Designing a minibinder against a phage terminase small subunit

A lysine lies in the midst of a helical surface on the terminase small subunit of an unclassified Caudoviricetes phage, offering a binder both a long hydrocarbon stem and a charged tip. That surface is the site addressed here by an 87-residue minibinder. All structures and binding effects below are model predictions, and experiments might show otherwise.

Target sequence: MNIFEAASRQKLRFATNKGNLTVEQLWDLPLTSSKGLSLNEIGMGIKHALRDTEIDSLVDTGTNPERVKMTLSLDIIKHIIAVKQAENADARKAADRKAEKEKLLGLLAEKQDAALKGLTEDQIKARLAELEG

Starting binder sequence: MKRKKKKKKKGGIKMKDKKERQEYVENAREMLEDLEEQQDPDYVEFQLEIYTDDYVADEQMDEKEEDYKELEKLLDEYEELLEKLRQ

In silico complex, binder last:
């Protein structure tokens, strides 16, 4: 069972200072925020809570339901963060490629103008005849 | 410090093609630069866990591939940064 199916079947919620969020609402959160709620803050909070309950895992009778739920919550947050980080990186690279393409097109126009300036009088006349045809 | 890895089932999961592997490694490289600027050990540890769990647990890369080896080197640098910050 994938972690999102498990979260849906358990009606998993993420406690925050703005209430209990659904998995769907997590996708709308920023990765980081200086003043608001972020995926990083939620994930690090769950990680710290798991660390604080680590001693309970030494009395293993199979699964601890609260730790299983927190582990699922952390896996979901980590996955959402990984996806959003990749999307942000792809968007930056696409913008970089667009900017480079625009620069190269400008350079091409400059070289085409230079080539036109190198034409002989006869070649210029021939080119003008082509455009007038 | 040795990195702990989760094992996950890898059956019907699609392997990353060359472009996907290179993009993944480049994203991890860019993240390392951010981590070096921020100097926050808790954030370094969290990001190391994200890449370790997603990369290793998913096993979408063959460990013989150059991109896999490059990712391993980057994650070693994450661990070195973490150790330095927690001294």
């Amino acid at each position: 069972m994938n972690i999102f199916e498990a979260a849906s079947r358990q009606k998993l919620r993420f406690a925050t200072n703005k209430g209990n969020l659904t998995v769907e609402q997590l996708w709308d959160l920023p990765l980081t925020s200086s003043k608001g709620l972020s995926l990083n803050e939620i994930g690090m909070g769950i990680k710290h809570a798991l660390r604080d309950t680590e001693i309970d895992s030494l009395v293993d009778t199979g699964t601890n339901p609260e730790r299983v739920k927190m582990t699922l919550s952390l896996d979901i947050i980590k996955h959402i963060i990984a996806v959003k980080q990749a999307e942000n990186a792809d968007a930056r690279k696409a913008a970089d490629r667009k900017a480079e393409k625009e620069k190269l097109l400008g350079l091409l126009a400059e070289k085409q103008d230079a080539a036109l300036k190198g034409l002989t009088e006869d070649q210029i006349k021939a080119r003008l005849a082509e455009l007038e045809g | 410090m040795k990195r702990k890895k989760k094992k996950k089932k890898k059956g019907g999961i699609k392997m990353k093609d060359k472009k996907e592997r290179q993009e993944y490694v480049e994203n991890a490289r860019e993240m390392l630069e951010d981590l070096e600027e921020q100097q926050d050990p808790d954030y370094v540890e969290f990001q190391l866990e994200i890449y370790t769990d997603d990369y290793v647990a998913d096993e979408q890369m063959d460990e013989k591939e150059e991109d896999y080896k490059e990712l391993e080197k980057l994650l070693d640098e994450y661990e070195e940064l973490l150790e330095k910050l927690r001294q």

The lysine is the target's Lys78. In the starting design, the binder's second helix lays Phe46 and Ile50 against it and pairs Glu49 and Asp53 with its charge, while the first helix reaches the target's Arg92 and Lys93. Each variant makes replacements in the binder and is compared with the current lead, initially the starting design.

1. E30D with F46N is predicted to be deleterious. The variant cannot be placed reliably on the target. In the lead, Glu30 forms a salt bridge with target Arg92, and Phe46 fills a patch lined by target Gly43, Met44, Leu74, Lys78 and Ile81. A small polar asparagine probably covers this largely nonpolar patch poorly, though the shorter reach of aspartate may also contribute.

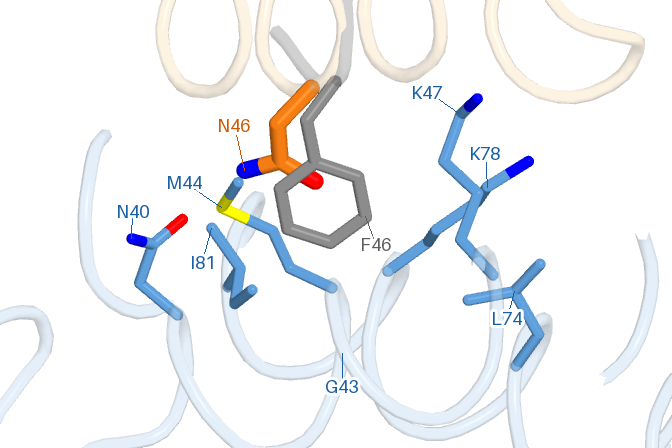
F46N overlaid on the earlier pose near target Met44, Leu74, Lys78 and Ile81, with the old side chain gray, the new one orange and target residues blue. Throughout, dashed lines are the polar contacts of just the one model drawn; the text goes by what most predictions agree on, which may be fewer bonds.

2. The pair E26K and Q47L is also predicted to be deleterious. No dependable binding arrangement emerges. Glu26 only grazes target Lys93, but a lysine there could repel it, and leucine cannot reproduce the hydrogen bond from Gln47 to target Gln85. The starting design remains the lead.

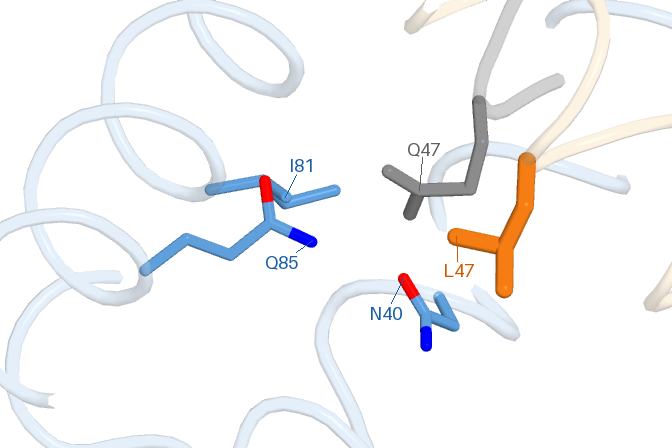
Q47L beside target Asn40, Ile81 and Gln85.

3. K19E and E20A together are predicted to be strongly beneficial, and this variant becomes the current lead. Neither original residue, both in the first helix, holds a steady contact. Now Glu19 rests against target Lys93 and forms a salt bridge with Arg97, while Ala20 sits against target Asp90. The preceding binder loop also engages: Ile13 meets target Ala82, Met15 meets Ala86, and Asp17 pairs with Arg97. A plausible reading is that the old charges were mismatched, lysine facing basic residues and glutamate facing an acid, and that relieving this lets the segment settle.

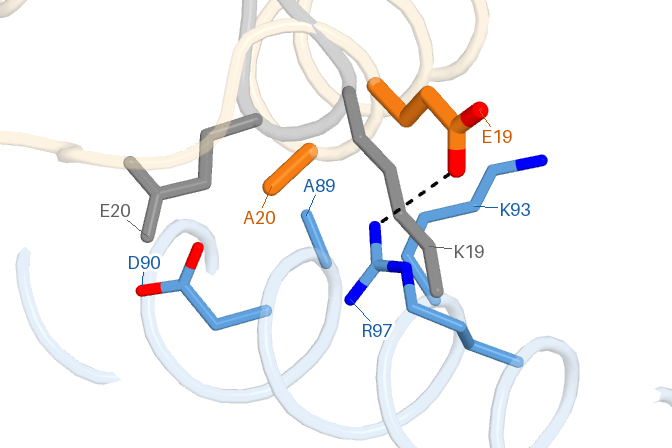
K19E and E20A near target Asp90, Lys93 and Arg97, with the old binder overlaid on the new pose.

4. Combining K6F, E19W, I50Q and D54T is predicted to be strongly deleterious. With no reliable complex to inspect, only the lead offers clues. Lys6 has no steady contact, but tryptophan removes the charge that Glu19 presents to target Arg97, and glutamine puts a polar group where Ile50 lies against target Lys78, Ile81 and Ala82. Threonine may also miss the hydrogen bond from Asp54 to target His79.

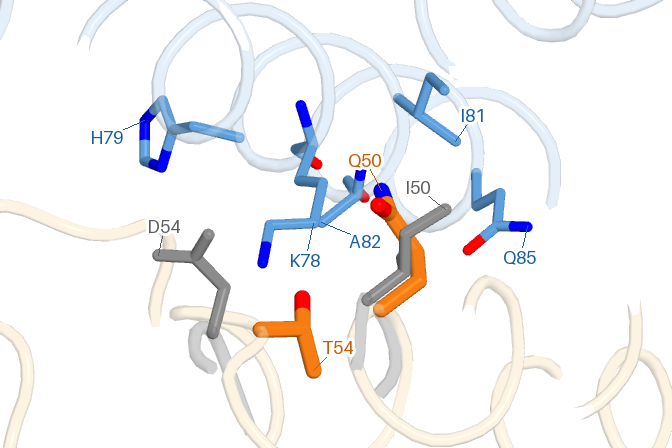
I50Q and D54T overlaid on the earlier pose near target Lys78, His79, Ile81 and Ala82.

5. The set M15I, D54N, V56P and E65L is predicted to be strongly beneficial, and all four are carried into a new lead. Asn54 keeps the hydrogen bond to target His79 and the contact with Ala82, and now also lies snugly against the histidine. Ile15 merely brushes target Ala86 and Asp90, yet the backbone of neighboring Lys16 gains a hydrogen bond to Asp90. Positions 56 and 65 have no steady target contact before or after. Better seating of the loop and of the second helix's end may explain the gain, but no single replacement can be credited.

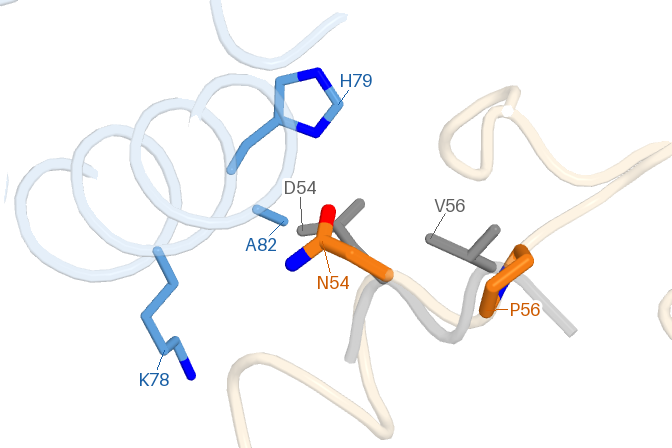
D54N and V56P, shown with target Lys78, His79 and Ala82.

6. For Y43M with E49R, the effect is predicted to be strongly deleterious. The binder's position becomes uncertain. In the lead, Tyr43 hydrogen-bonds to target Asn40 and covers Met44, while Glu49 bridges target Lys47 and Lys78. Methionine lacks the hydroxyl, and arginine probably turns attraction to those lysines into repulsion.

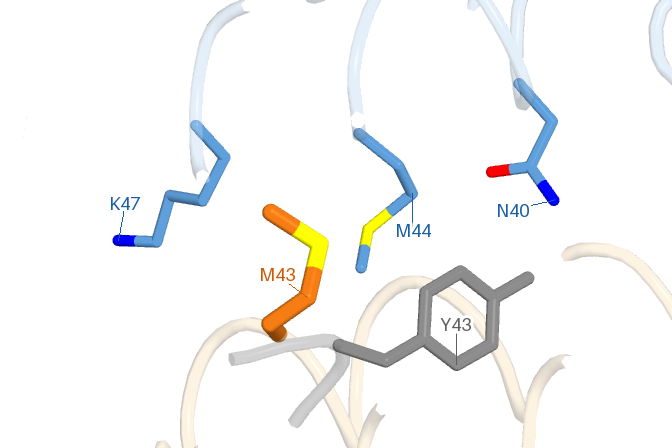
Y43M beside target Asn40, Met44 and Lys47.

7. D17L plus N54H is predicted to be deleterious. Leu17 gives up the salt bridge to target Arg97 and finds no steady partner. His54 touches target Lys78, His79 and Ala82 but loses the hydrogen bond to His79. Binder Ile13 also leaves target Ala82 and Val83, and the Lys16 backbone bond disappears. New links from binder Glu30 to target Arg92 and from Gln47 to Gln85 apparently do not compensate.

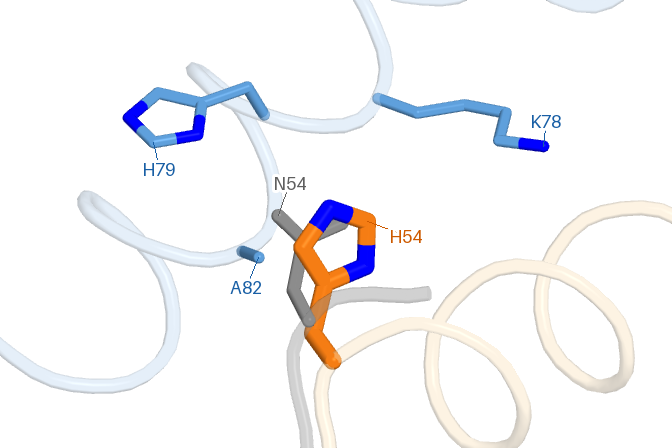
N54H among target Lys78, His79 and Ala82.

8. N27L and Y51F are predicted to be neutral as a pair, and are not kept. Where Asn27 only skims target Ala89, leucine nestles against Asn88, Ala89 and Arg92. Position 51 stays at the fringe of target Gln85 with either ring. Binder Glu30 gains a salt bridge to target Arg92, but Glu23 comes near the like-charged target Asp96, Ile13 leaves target Val83 and the Lys16 backbone bond is lost. Gains and losses seem to cancel.

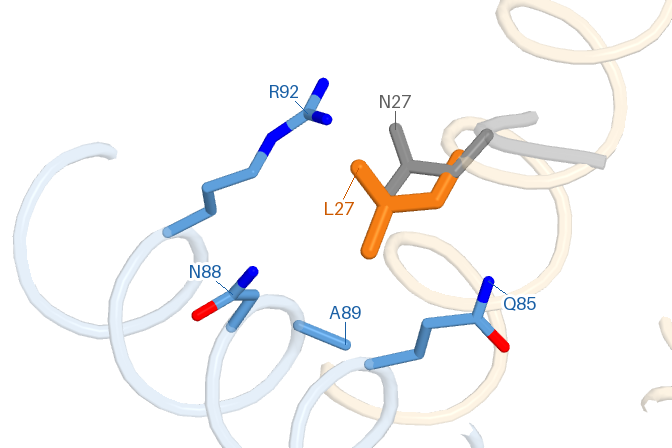
N27L near target Gln85, Asn88, Ala89 and Arg92.

9. The variant carrying I15Y and I50Q is predicted to be strongly deleterious. It has no trustworthy placement. Ile15 makes only glancing contact in the lead, although a bulky tyrosine could disturb its loop. As in variant 4, glutamine displaces Ile50 from the nonpolar surface of target Ile81 and Ala82, which suggests a need for hydrophobicity there without isolating it.

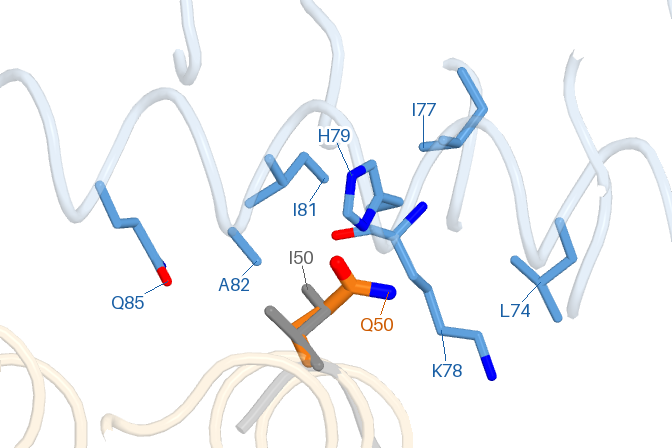
I50Q overlaid on the earlier pose near target Lys78, Ile81 and Ala82.

10. E19D with E45Q is predicted to be strongly deleterious. Asp19 preserves the contacts of glutamate with target Lys93 and Arg97. Gln45 still lies against target Lys47 but, being uncharged, forfeits the salt bridge. The Lys16 backbone bond goes too, while Ile15 gains contact with target Ala86 and binder Arg86 moves away from the like-charged target Arg51. The missing charge at 45 is a likely contributor, though the contacts hardly explain so large an effect.

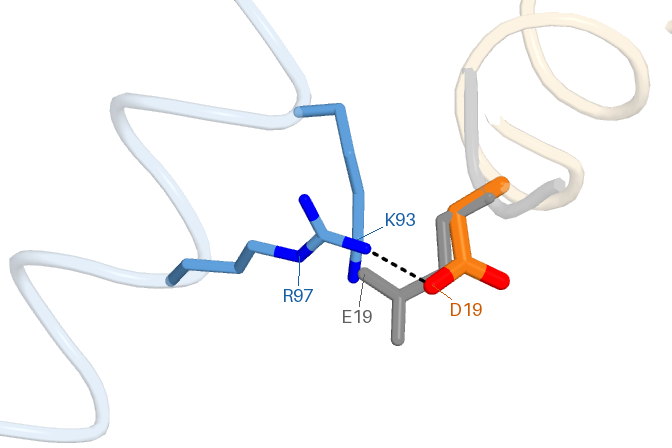
E19D beside target Lys93 and Arg97.

11. Together, A20M and Y43M are predicted to be strongly deleterious. Met20 contacts target Ala86 instead of Asp90, and Met43 still covers target Asn40 and Met44 but makes no hydrogen bond. Binder Lys16, Tyr24 and Asp42 lose, respectively, the bond to target Asp90 and the close contacts with Gln85 and His48, despite polar links gained by Glu30 and Gln47. The larger residue at 20 may push the first helix out of place, compounding the loss of the tyrosine.

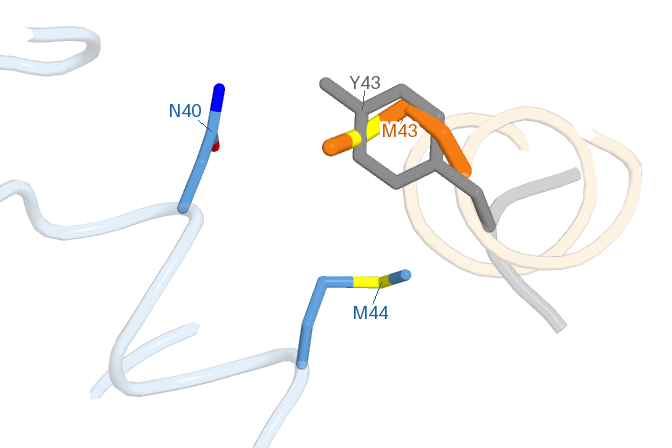
Y43M against target Asn40 and Met44.

12. The combination of I15M, E19K, A20E and N54D is predicted to be strongly deleterious. No well-defined complex results. All four restore starting residues, presumably bringing back the charge mismatch near target Asp90, Lys93 and Arg97 and weakening the fit at His79. Pro56 and Leu65, the only remaining differences from the start, appear unable to sustain the improvement alone.

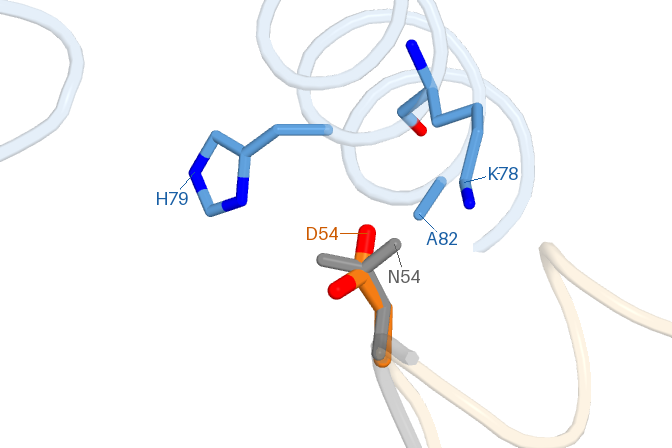
N54D near target Lys78, His79 and Ala82.

13. Making I13L, D42Q, Y43Q and E45Y at once is predicted to be strongly deleterious. The mode of binding is left unresolved. In the lead, Ile13 rests on target Ala82, Val83 and Ala86, and Asp42 hydrogen-bonds to target His48 and pairs with Arg51. The variant removes both that acid and the one facing target Lys47, along with the ring over Met44, so several losses probably add up.

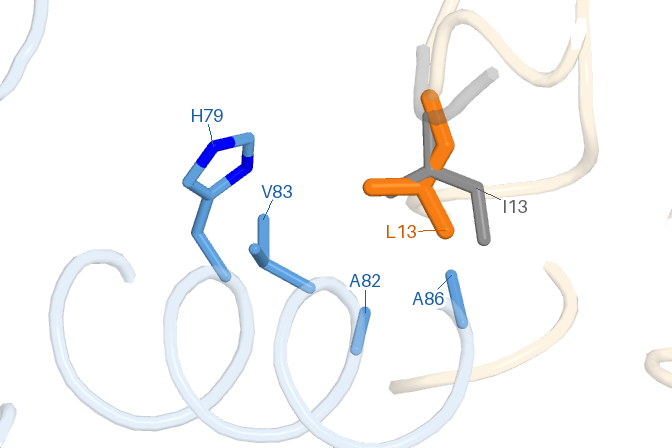
I13L near target His79, Ala82, Val83 and Ala86.

14. I13L with E49L is likewise predicted to be strongly deleterious. Again the binder finds no convincing position. Leucine at 49 cannot pair with target Lys47 and Lys78, so this position may need a negative charge and not merely the absence of a positive one. Leucine at 13 stays hydrophobic, but its different branching could also matter.

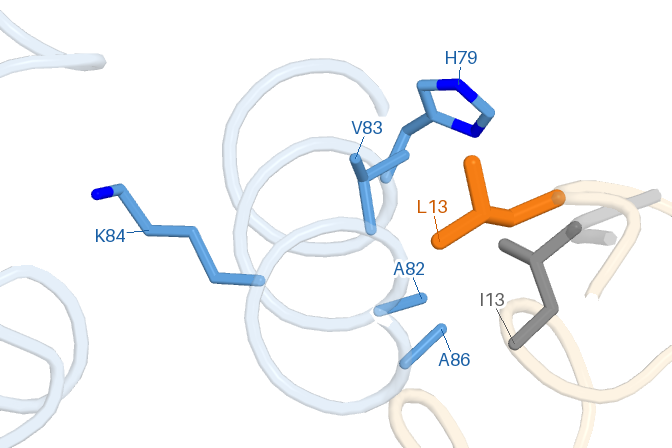
I13L overlaid on the earlier pose near target Ala82, Val83 and Ala86.

15. The replacements I13M, Y43V, E45L and D53L are jointly predicted to be strongly deleterious. The modelled arrangement is too uncertain to read. Leucines remove the charges with which Glu45 and Asp53 hold target Lys47 and Lys78, valine shortens the reach toward target Asn40, and methionine reshapes the loop's contact. Any relief from ending the like-charge approach of Asp53 to target Asp75 seems insufficient.

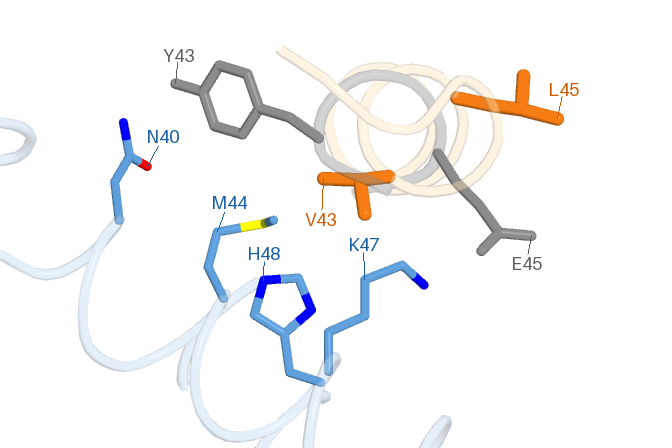
Y43V and E45L overlaid on the earlier pose near target Asn40, Met44, Lys47 and His48.

16. I15M alongside Y43E is predicted to be strongly deleterious. Met15 loses even the slight touch that isoleucine makes with target Ala86 and Asp90. Glu43 retains a hydrogen bond to target Asn40 and contact with Met44, but no longer lies closely against Asn40. Since methionine at 43 keeps the packing without the bond, tyrosine may be valuable for supplying both, although a cost from Met15 cannot be excluded.

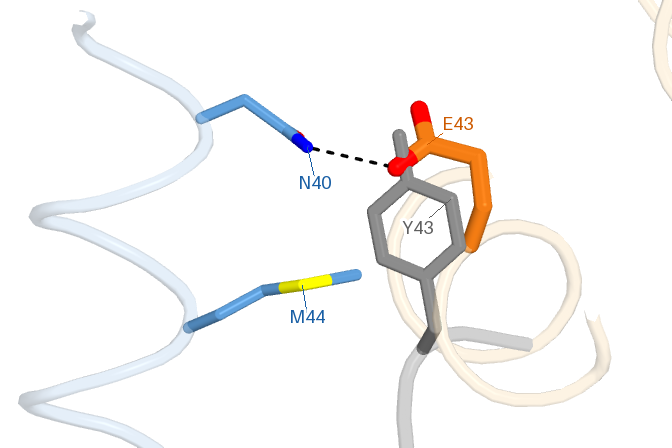
Y43E beside target Asn40 and Met44.

17. For Q47S with E49Y, the result is predicted to be strongly deleterious. A credible complex is not obtained. Gln47 only lightly touches target Asn40 and Gln85 in the lead, so the likelier cause is the loss of the Glu49 carboxylate between target Lys47 and Lys78, in keeping with variants 6 and 14.

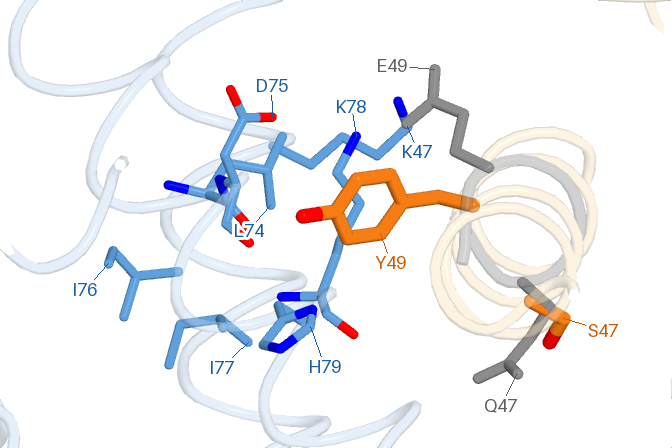
Q47S and E49Y overlaid on the earlier pose near target Lys47, Asp75 and Lys78.

The best design overall is variant 5, which carries M15I, K19E, E20A, D54N, V56P and E65L. It is predicted to bind far better than the starting design, and its interface is modelled with confidence.

Final binder sequence: MKRKKKKKKKGGIKIKDKEARQEYVENAREMLEDLEEQQDPDYVEFQLEIYTDNYPADEQMDEKLEDYKELEKLLDEYEELLEKLRQ

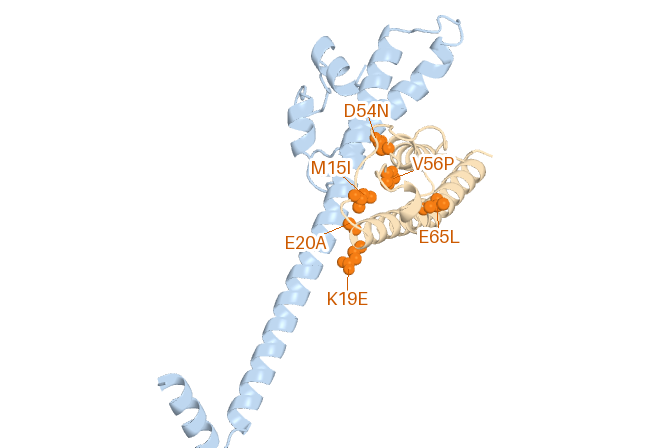
The final complex, with the target pale blue, the binder pale orange and side chains that differ from the start as orange spheres.

Because every variant combines replacements, the preferences of individual positions are inferences. At the center, the predictions favor a large nonpolar residue at binder position 46 and a branched hydrophobic one at 50, covering target Met44, Leu74, Ile81, Ala82 and the stem of Lys78. Around them they favor acids at 42, 45, 49 and 53, facing target Arg51, Lys47 and Lys78. Tyr43 and Asn54 flank this region, each combining close packing with a hydrogen bond, to target Asn40 and His79 respectively.

Farther along the target helix, the predictions favor acids at binder positions 17 and 19 for target Arg97, a small uncharged residue at 20 against target Asp90, and isoleucine at 13 over target Ala82, Val83 and Ala86. Binder Glu23 and Tyr24 complete this part of the modelled interface, though neither is varied. The changes to avoid are polar residues in the hydrophobic center, neutral or positive residues in place of the salt-bridging acids, loss of the tyrosine at 43, and bulk or negative charge at 20.